# Design review of a minibinder against an acyl dehydratase

The target is an acyl dehydratase from Pseudomonadota.

Target sequence: MATLEEIYHTCLYWDELEVGTEFSTAGRTITEADVVGFAGLTADFNRAHVDEEFAQQGPFGKRIAHGLLVASISVGLATRSMVHQLIETTQIAVMENTIKFVKPTLIGDTIHVDISVIEKRETSNPKRGVTIFRRLTKNQKGETLIDSRVVYLMKTRSITECLS

Starting binder sequence: GRFSEELRDIIRRAIRAIQEVLRRNERDGKVSRIHVIILRRFLRVLQPLLDLDASGEVPEQVNAYADHWVERFLAFARQVANQ

Structure prediction before any mutation:
Amino acid sequence: MATLEEIYHTCLYWDELEVGTEFSTAGRTITEADVVGFAGLTADFNRAHVDEEFAQQGPFGKRIAHGLLVASISVGLATRSMVHQLIETTQIAVMENTIKFVKPTLIGDTIHVDISVIEKRETSNPKRGVTIFRRLTKNQKGETLIDSRVVYLMKTRSITECLS
Amino acid sequence: GRFSEELRDIIRRAIRAIQEVLRRNERDGKVSRIHVIILRRFLRVLQPLLDLDASGEVPEQVNAYADHWVERFLAFARQVANQ
Repeated sequence: MATLEEIYHTCLYWDELEVGTEFSTAGRTITEADVVGFAGLTADFNRAHVDEEFAQQGPFGKRIAHGLLVASISVGLATRSMVHQLIETTQIAVMENTIKFVKPTLIGDTIHVDISVIEKRETSNPKRGVTIFRRLTKNQKGETLIDSRVVYLMKTRSITECLS
Repeated sequence: GRFSEELRDIIRRAIRAIQEVLRRNERDGKVSRIHVIILRRFLRVLQPLLDLDASGEVPEQVNAYADHWVERFLAFARQVANQ
């Protein structure tokens, strides 16, 4: 009869996320309420985000969402993917998030995130490994809005766990 | 105790949904490698849950686990089937 530990073993460890692994998130529409709320939360009232008359004269012809709002929503979308749900208990820390803002996000855009594992590194501690994800936030036209590189420290599946 | 009738039904539906996705994938190879790994992992958990239920001695923490995860397994299998 299987042990309770064997029944519970649904998580993914560092060992199971191979370079080239790809997955995607659900879509999420960026709303004016998101932009107004983020401005209030952060005090980022830059006119490009909050003043339509000013933004109409700017390079994009209308208000744009804060880059960091869209990046934050992108993180939320990523964490709701099944892969990230299965690593919730095996991730140790997010070490770095490097974010490039490629194109503006307009109010009304529907975004999703295409995620891939681009690099893995062993560490001096064999119970821990590094996984590097690339996250591409894309709009409804398939255009990349954000290109980010996220470095996770994760637990490995140790030989001791397999034998005991 | 035993699982509720509702939970038992969801477990059976999840097993069928996952098996169908994996079966179709053997023919057309449209499911990504990570999704195959995840679906096979889910299937390895689900069958023992039914075996434990049949024994009549489902520990409370196993019931809580199934209550938390099994609908998510089913939803994921359906999402993958529709890609």

All structures and binding effects described here come from computation, and none has been measured.

Round 1. If you make Phe42Ala and Val45Ile together in the binder's second helix, predicted binding goes up. Phe42 lies against target Met82 and Leu86, whereas alanine makes no lasting contact. The larger Ile45 keeps valine's contacts with target Ile7 and Thr10 and also reaches Glu6. Elsewhere, binder Ile34 meets target Val83, Trp69 meets Thr10, and Arg72 hydrogen-bonds to Gln85. Removing the ring may let the helices settle closer, but neither mutation can be credited alone. The double mutant becomes the template, the design on which further mutations are made.

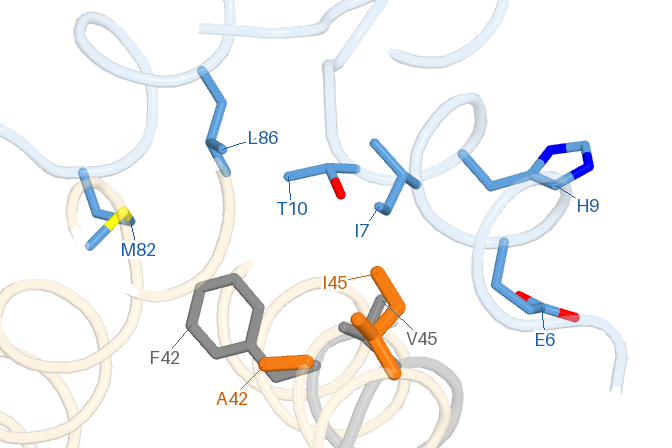
Phe42Ala and Val45Ile, with old side chains in gray, new ones in orange, and target Glu6, Ile7, His9, Thr10, Met82 and Leu86 in blue. The close-ups each come from a single predicted structure, whose polar contacts are dashed; only those that persist from model to model count as bonds in the text.

Round 2. With Leu52Tyr, the modelled complex seems more loosely bound. Leu52, in the second helix, has no stable contact with the target, and tyrosine only grazes target Ala2. Binder Arg33 gains a salt bridge to target Glu18, but Arg41 loses its hydrogen bond to the target's His9 backbone, and binder Ile45 and Trp69 lose contacts too. The template keeps leucine.

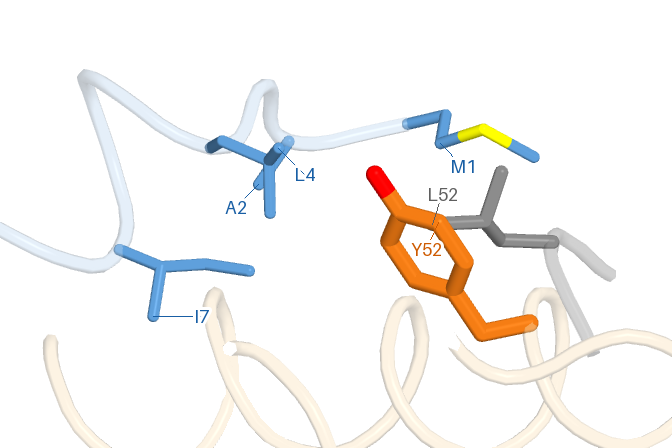
Leu52Tyr beside target Met1, Ala2, Leu4 and Ile7.

Round 3. The short version for Pro48His: likely better binding. Proline only brushes target Thr3, while histidine rests against target Tyr8. Binder Ile45 trades target Glu6 for Tyr8, Tyr65 trades Ile7 for Leu4, and Arg33 pairs with Glu18, although Arg41 leaves Thr10. Histidine offers the tyrosine a ring to lean on, and removing proline may also steady the second helix. His48 joins the template.

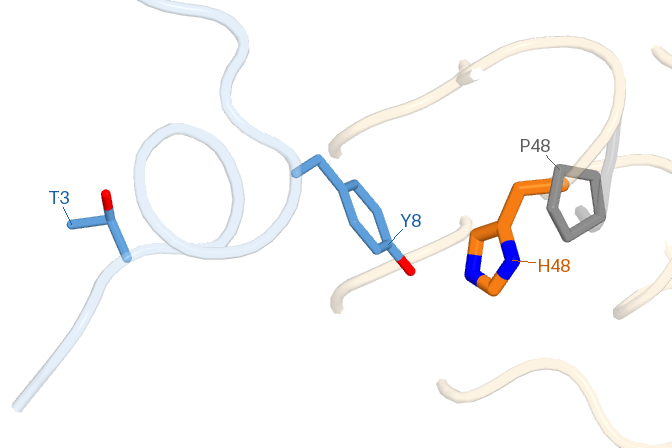
Pro48His with target Thr3 and Tyr8.

Round 4. Relative to the template, Tyr65Trp is predicted to reduce binding. Tyr65, in the third helix, sits among target Leu4, Glu5, Tyr8 and Thr10 and hydrogen-bonds to Thr10. Tryptophan gives up that bond and the Glu5 contact, and binder Arg41 loses its bond to the target's Cys11 backbone. The larger ring apparently cannot reproduce tyrosine's fit, so Tyr65 stays.

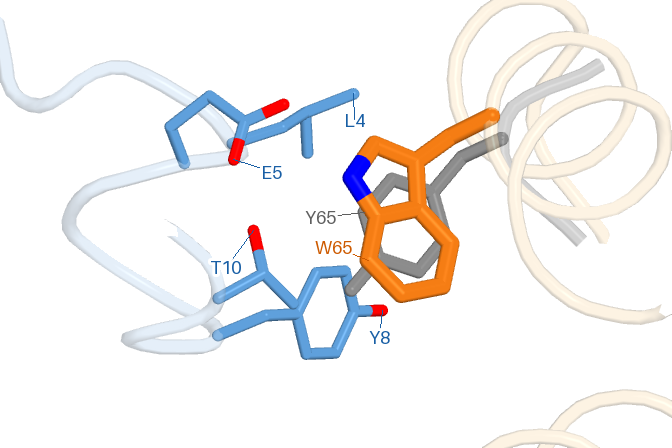
Tyr65Trp among target Leu4, Glu5, Tyr8 and Thr10.

Round 5. Incorporating Arg33Pro and Tyr65Phe is expected to reduce affinity. Proline removes the salt bridge from the second helix to target Glu18. Phenylalanine still touches target Tyr8 and Thr10, but has no hydroxyl to bond with Thr10 and loses Leu4 and Glu5. Binder Trp69 also lets go of target Glu5. Either mutation could be responsible, and neither is kept.

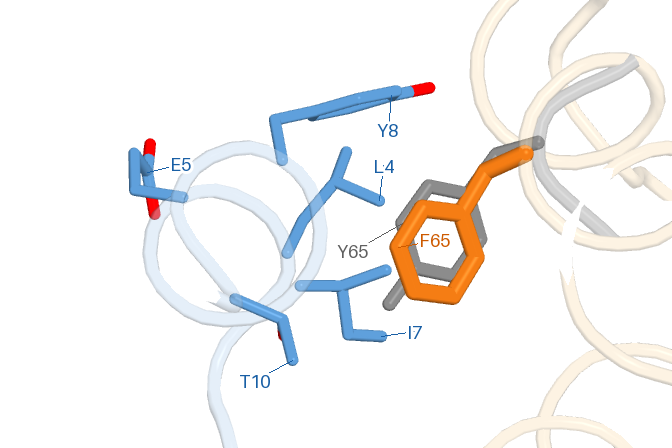
Tyr65Phe with target Leu4, Glu5, Ile7, Tyr8 and Thr10.

Round 6. If you make Pro59Thr in the loop before the third helix, computed binding goes up. Neither residue holds a contact with the target, and the only change at the interface is that binder Arg41 stops lying against target His9. The contacts do not explain the gain, though a less constrained loop might help. Thr59 enters the template.

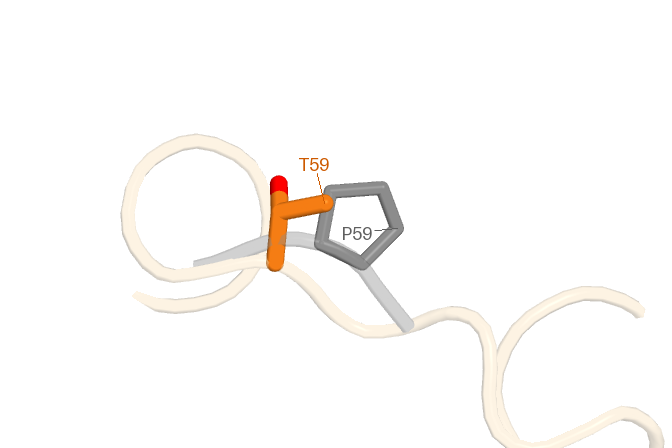
Pro59Thr, with no target residue near enough to draw.

Round 7. With Leu52Tyr, now on the updated template, the predicted complex seems more loosely bound. Leucine here just reaches target Tyr8, and tyrosine has no lasting contact at all. So small a difference hardly accounts for the result, but it agrees with round 2 that the extra bulk finds nothing useful to hold. Leu52 remains.

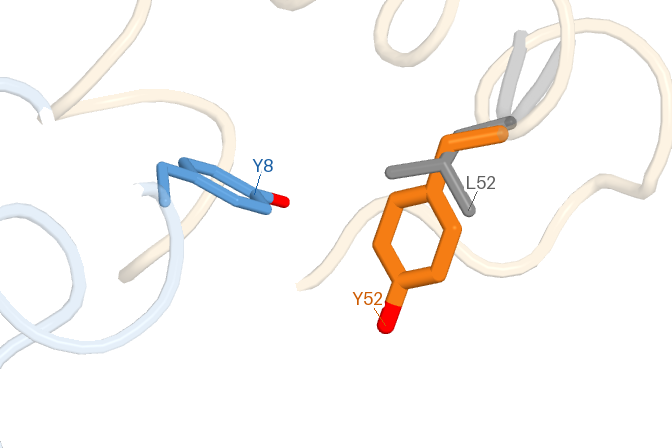
Leu52Tyr near target Tyr8.

Round 8. The short version for Arg23Ala: likely no change in binding. The position is in the binder's first helix, where neither side chain engages the target. Its positive charge therefore seems dispensable for the interface, and the template is left as it is.

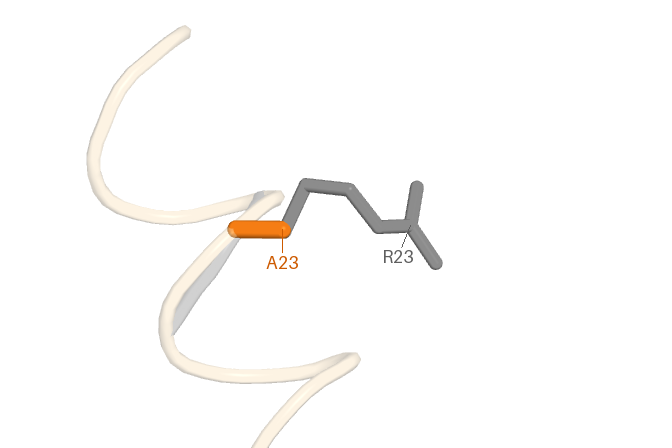
Arg23Ala, with no target residue in drawing range.

Round 9. What His48Gly does to predicted binding is reduce it. Glycine has no side chain to set against target Tyr8, and binder Ile34 and Trp69 lose target Leu12 and Glu5, respectively. Histidine now outperforms both proline and glycine, which supports a role for the ring contact, although both alternatives are also poor helix formers. His48 is retained.

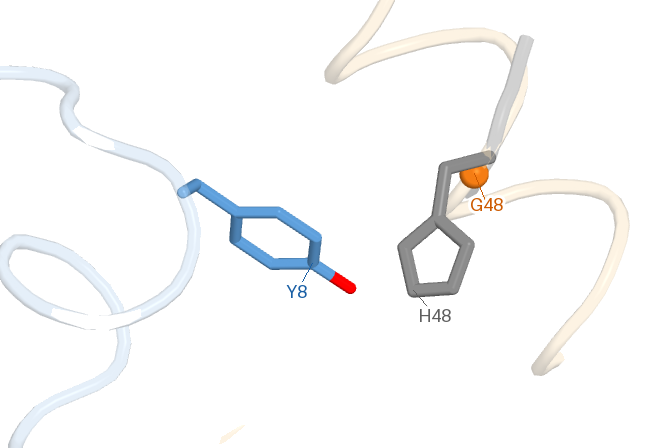
His48Gly next to target Tyr8.

Round 10. Incorporating Tyr65His is predicted to reduce affinity sharply. Histidine preserves the hydrogen bond to target Thr10 and the contact with Tyr8, but no longer nestles against Leu4, Glu5 or Thr10. Binder Trp69 loses its hold on target Glu5 while picking up Gln85. The Thr10 bond alone appears insufficient when the ring is smaller and more polar. The template keeps tyrosine.

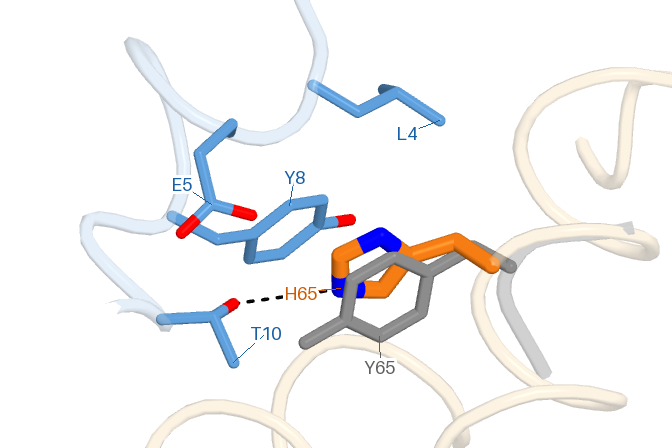
Tyr65His among target Leu4, Glu5, Tyr8 and Thr10.

Round 11. If you make Gln61Arg in the third helix, modelled binding stays about the same. Glutamine skims target Leu4, whereas arginine lies along Met1 and Leu4 and hydrogen-bonds to the Ala2 backbone. These added contacts may be worth little because they involve the end of the target chain, which is often mobile. The mutation is not adopted.

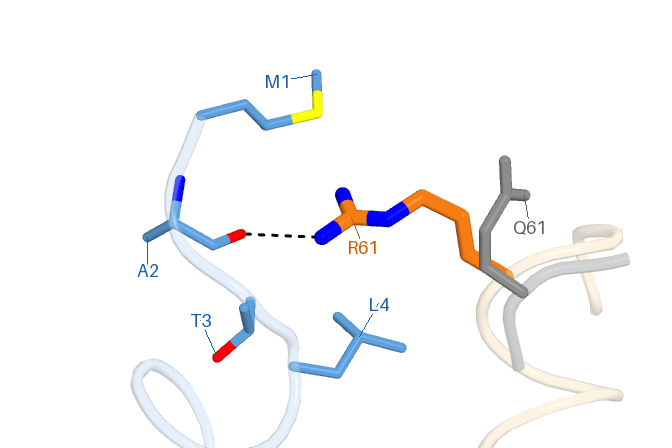
Gln61Arg with target Met1, Ala2, Thr3 and Leu4.

Round 12. With Ile38Leu, the computed complex seems more loosely bound. Both isomers reach from the second helix to the hydrophobic patch of target Leu12, Met82 and Leu86. However, binder Arg41 loses its salt bridge to target Glu16 and Ile34 loses Leu12, despite gains that include a hydrogen bond from His48 to target Tyr8. Isoleucine's branching may position its neighbours better, and it stays.

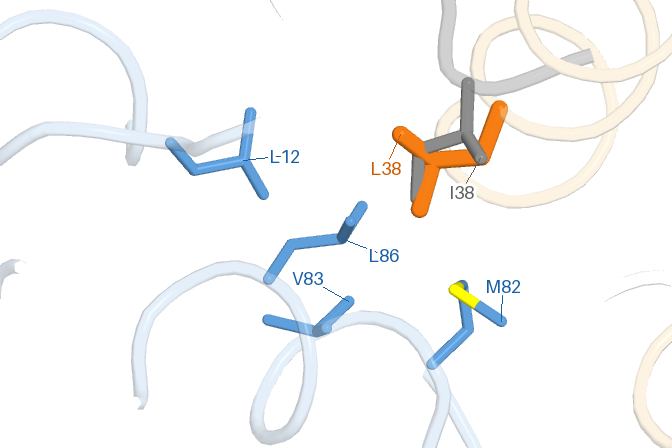
Ile38Leu against target Leu12, Met82, Val83 and Leu86.

Round 13. The short version for Tyr65Phe, this time alone: likely much worse binding. The ring still touches target Leu4, Tyr8 and Thr10, but the Thr10 hydrogen bond and Glu5 contact disappear, as does binder Trp69's bond to Glu5. Since only a hydroxyl is removed, that group seems important. Together with the histidine and tryptophan results, this suggests the site needs both tyrosine's shape and its polar tip. The template is unchanged.

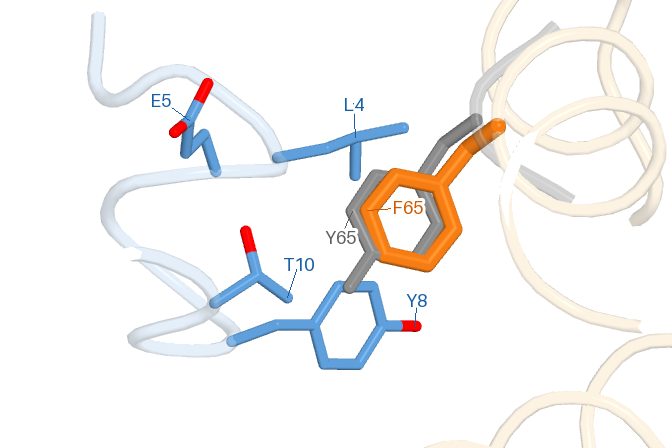
Tyr65Phe among target Leu4, Glu5, Tyr8 and Thr10.

Round 14. What Asp51Glu does to predicted binding is essentially nothing. The mutation keeps the negative charge and lengthens a side chain in the second helix, yet neither version makes a persistent contact with the target. Asp51 stays in the template.

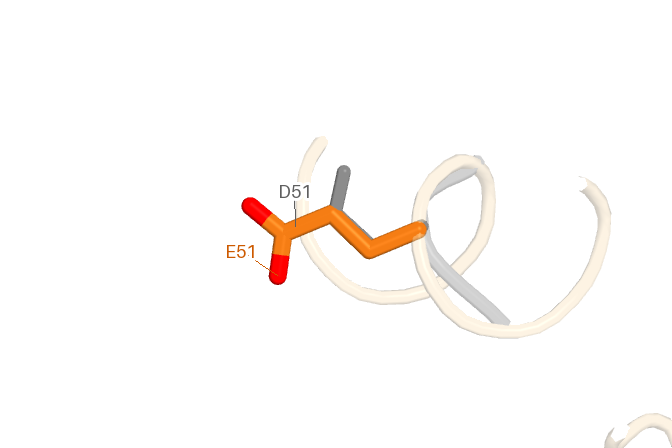
Asp51Glu, with no target residue close enough to show.

Round 15. Incorporating Leu52Tyr and Tyr65His is expected to reduce affinity greatly. Tyr52 only grazes target Ile7 and Tyr8, little more than leucine does. His65 touches target Leu4 and Tyr8 but loses Glu5 and Thr10, hydrogen bond included, and binder Trp69 again releases Glu5. Each mutation is unfavourable alone, and histidine's large effect in round 10 suggests it dominates here. Both are dropped.

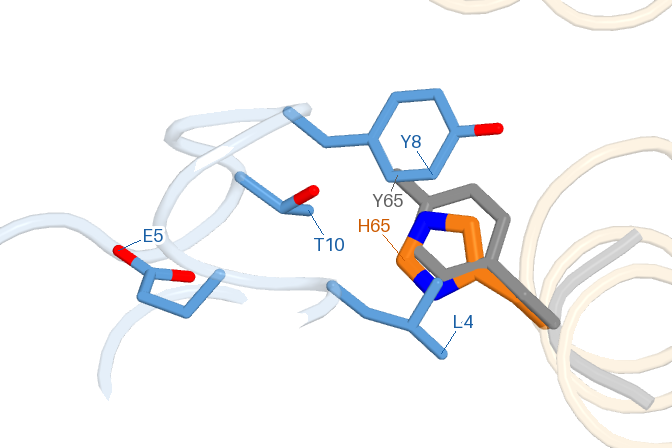
Tyr65His with target Leu4, Glu5, Tyr8 and Thr10.

Round 16. If you make Ile34Glu in the second helix, predicted binding goes down steeply. Isoleucine fits among target Leu12, Thr21 and Val83, while glutamate retains only Thr21. The binder shifts on the target, with Ile38 losing target Met82 and Arg41 losing its salt bridge to Glu16. A carboxylate probably suits neither this hydrophobic surface nor the nearby acidic target residues. Ile34 is kept.

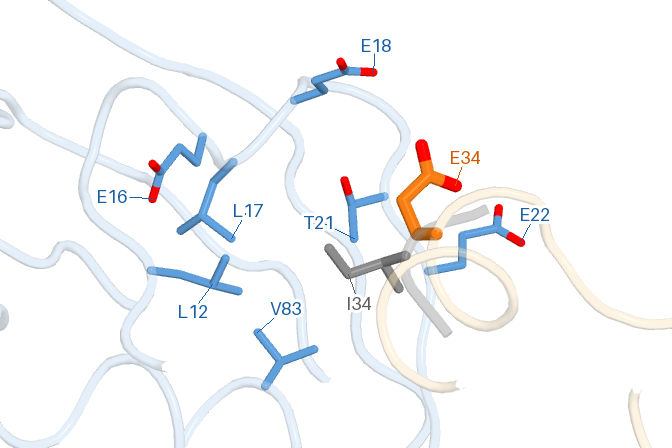
Ile34Glu with target Leu12, Glu16, Leu17, Glu18, Thr21, Glu22 and Val83.

Round 17. With Gln79Glu, the modelled complex seems about as tightly bound. Glutamine, late in the third helix, has only glancing contact with target Ser24, Thr25 and Ala26, and glutamate brushes Ser24 and Ala26. This rim position seems to tolerate a charge without benefiting from it, so the template stands.

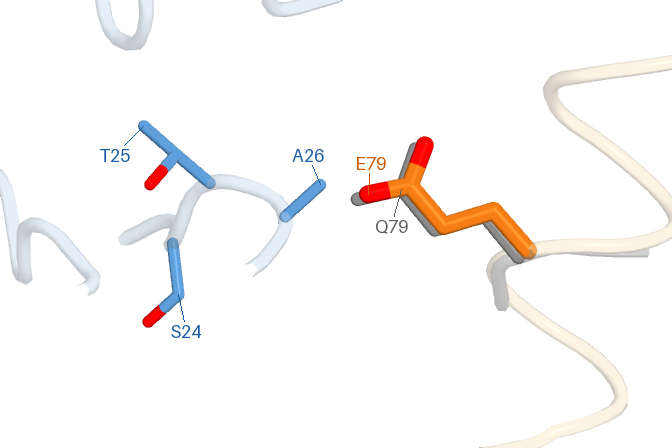
Gln79Glu beside target Ser24, Thr25 and Ala26.

The best design overall is the template from round 6, carrying Phe42Ala, Val45Ile, Pro48His and Pro59Thr. It is predicted to bind far better than the starting binder, and its interface is modelled with confidence.

Final binder sequence: GRFSEELRDIIRRAIRAIQEVLRRNERDGKVSRIHVIILRRALRILQHLLDLDASGEVTEQVNAYADHWVERFLAFARQVANQ

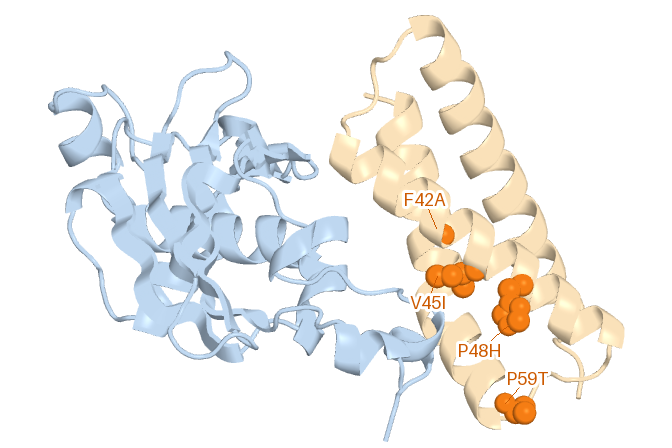
The whole final complex, with the target in pale blue, the binder in pale orange, and side chains that differ from the start as orange spheres.

The predictions favour a binder that covers two neighbouring areas of this target. Around target Leu4, Glu5, Tyr8 and Thr10, they favour tyrosine at binder position 65, supplying both a ring and a hydrogen bond. His48 and Ile45 add contact with target Tyr8, and Trp69 links Glu5, Thr10 and Leu86. On the largely hydrophobic surface of target Leu12, Thr21, Met82, Val83 and Leu86, they favour isoleucine at binder positions 34 and 38. Binder Phe76 also covers target Met82, but neither it nor Trp69 is varied.

Polar contacts border these areas: binder Arg33 with target Glu18, Arg41 with Glu16 and the His9 and Cys11 backbone, Arg44 with the Tyr8 backbone, and Arg72 with Gln85. None is tested alone, and Arg41 also sits near the like charge of target Arg157. Alanine at binder position 42 is supported only together with Ile45, and the advantage of Thr59 remains unexplained.

The predictions argue most strongly against glutamate at binder position 34 and phenylalanine or histidine at 65. They also disfavour tryptophan at 65, leucine at 38, glycine or proline at 48, and tyrosine at 52. The substitutions tried at 23, 51, 61 and 79 make little computed difference.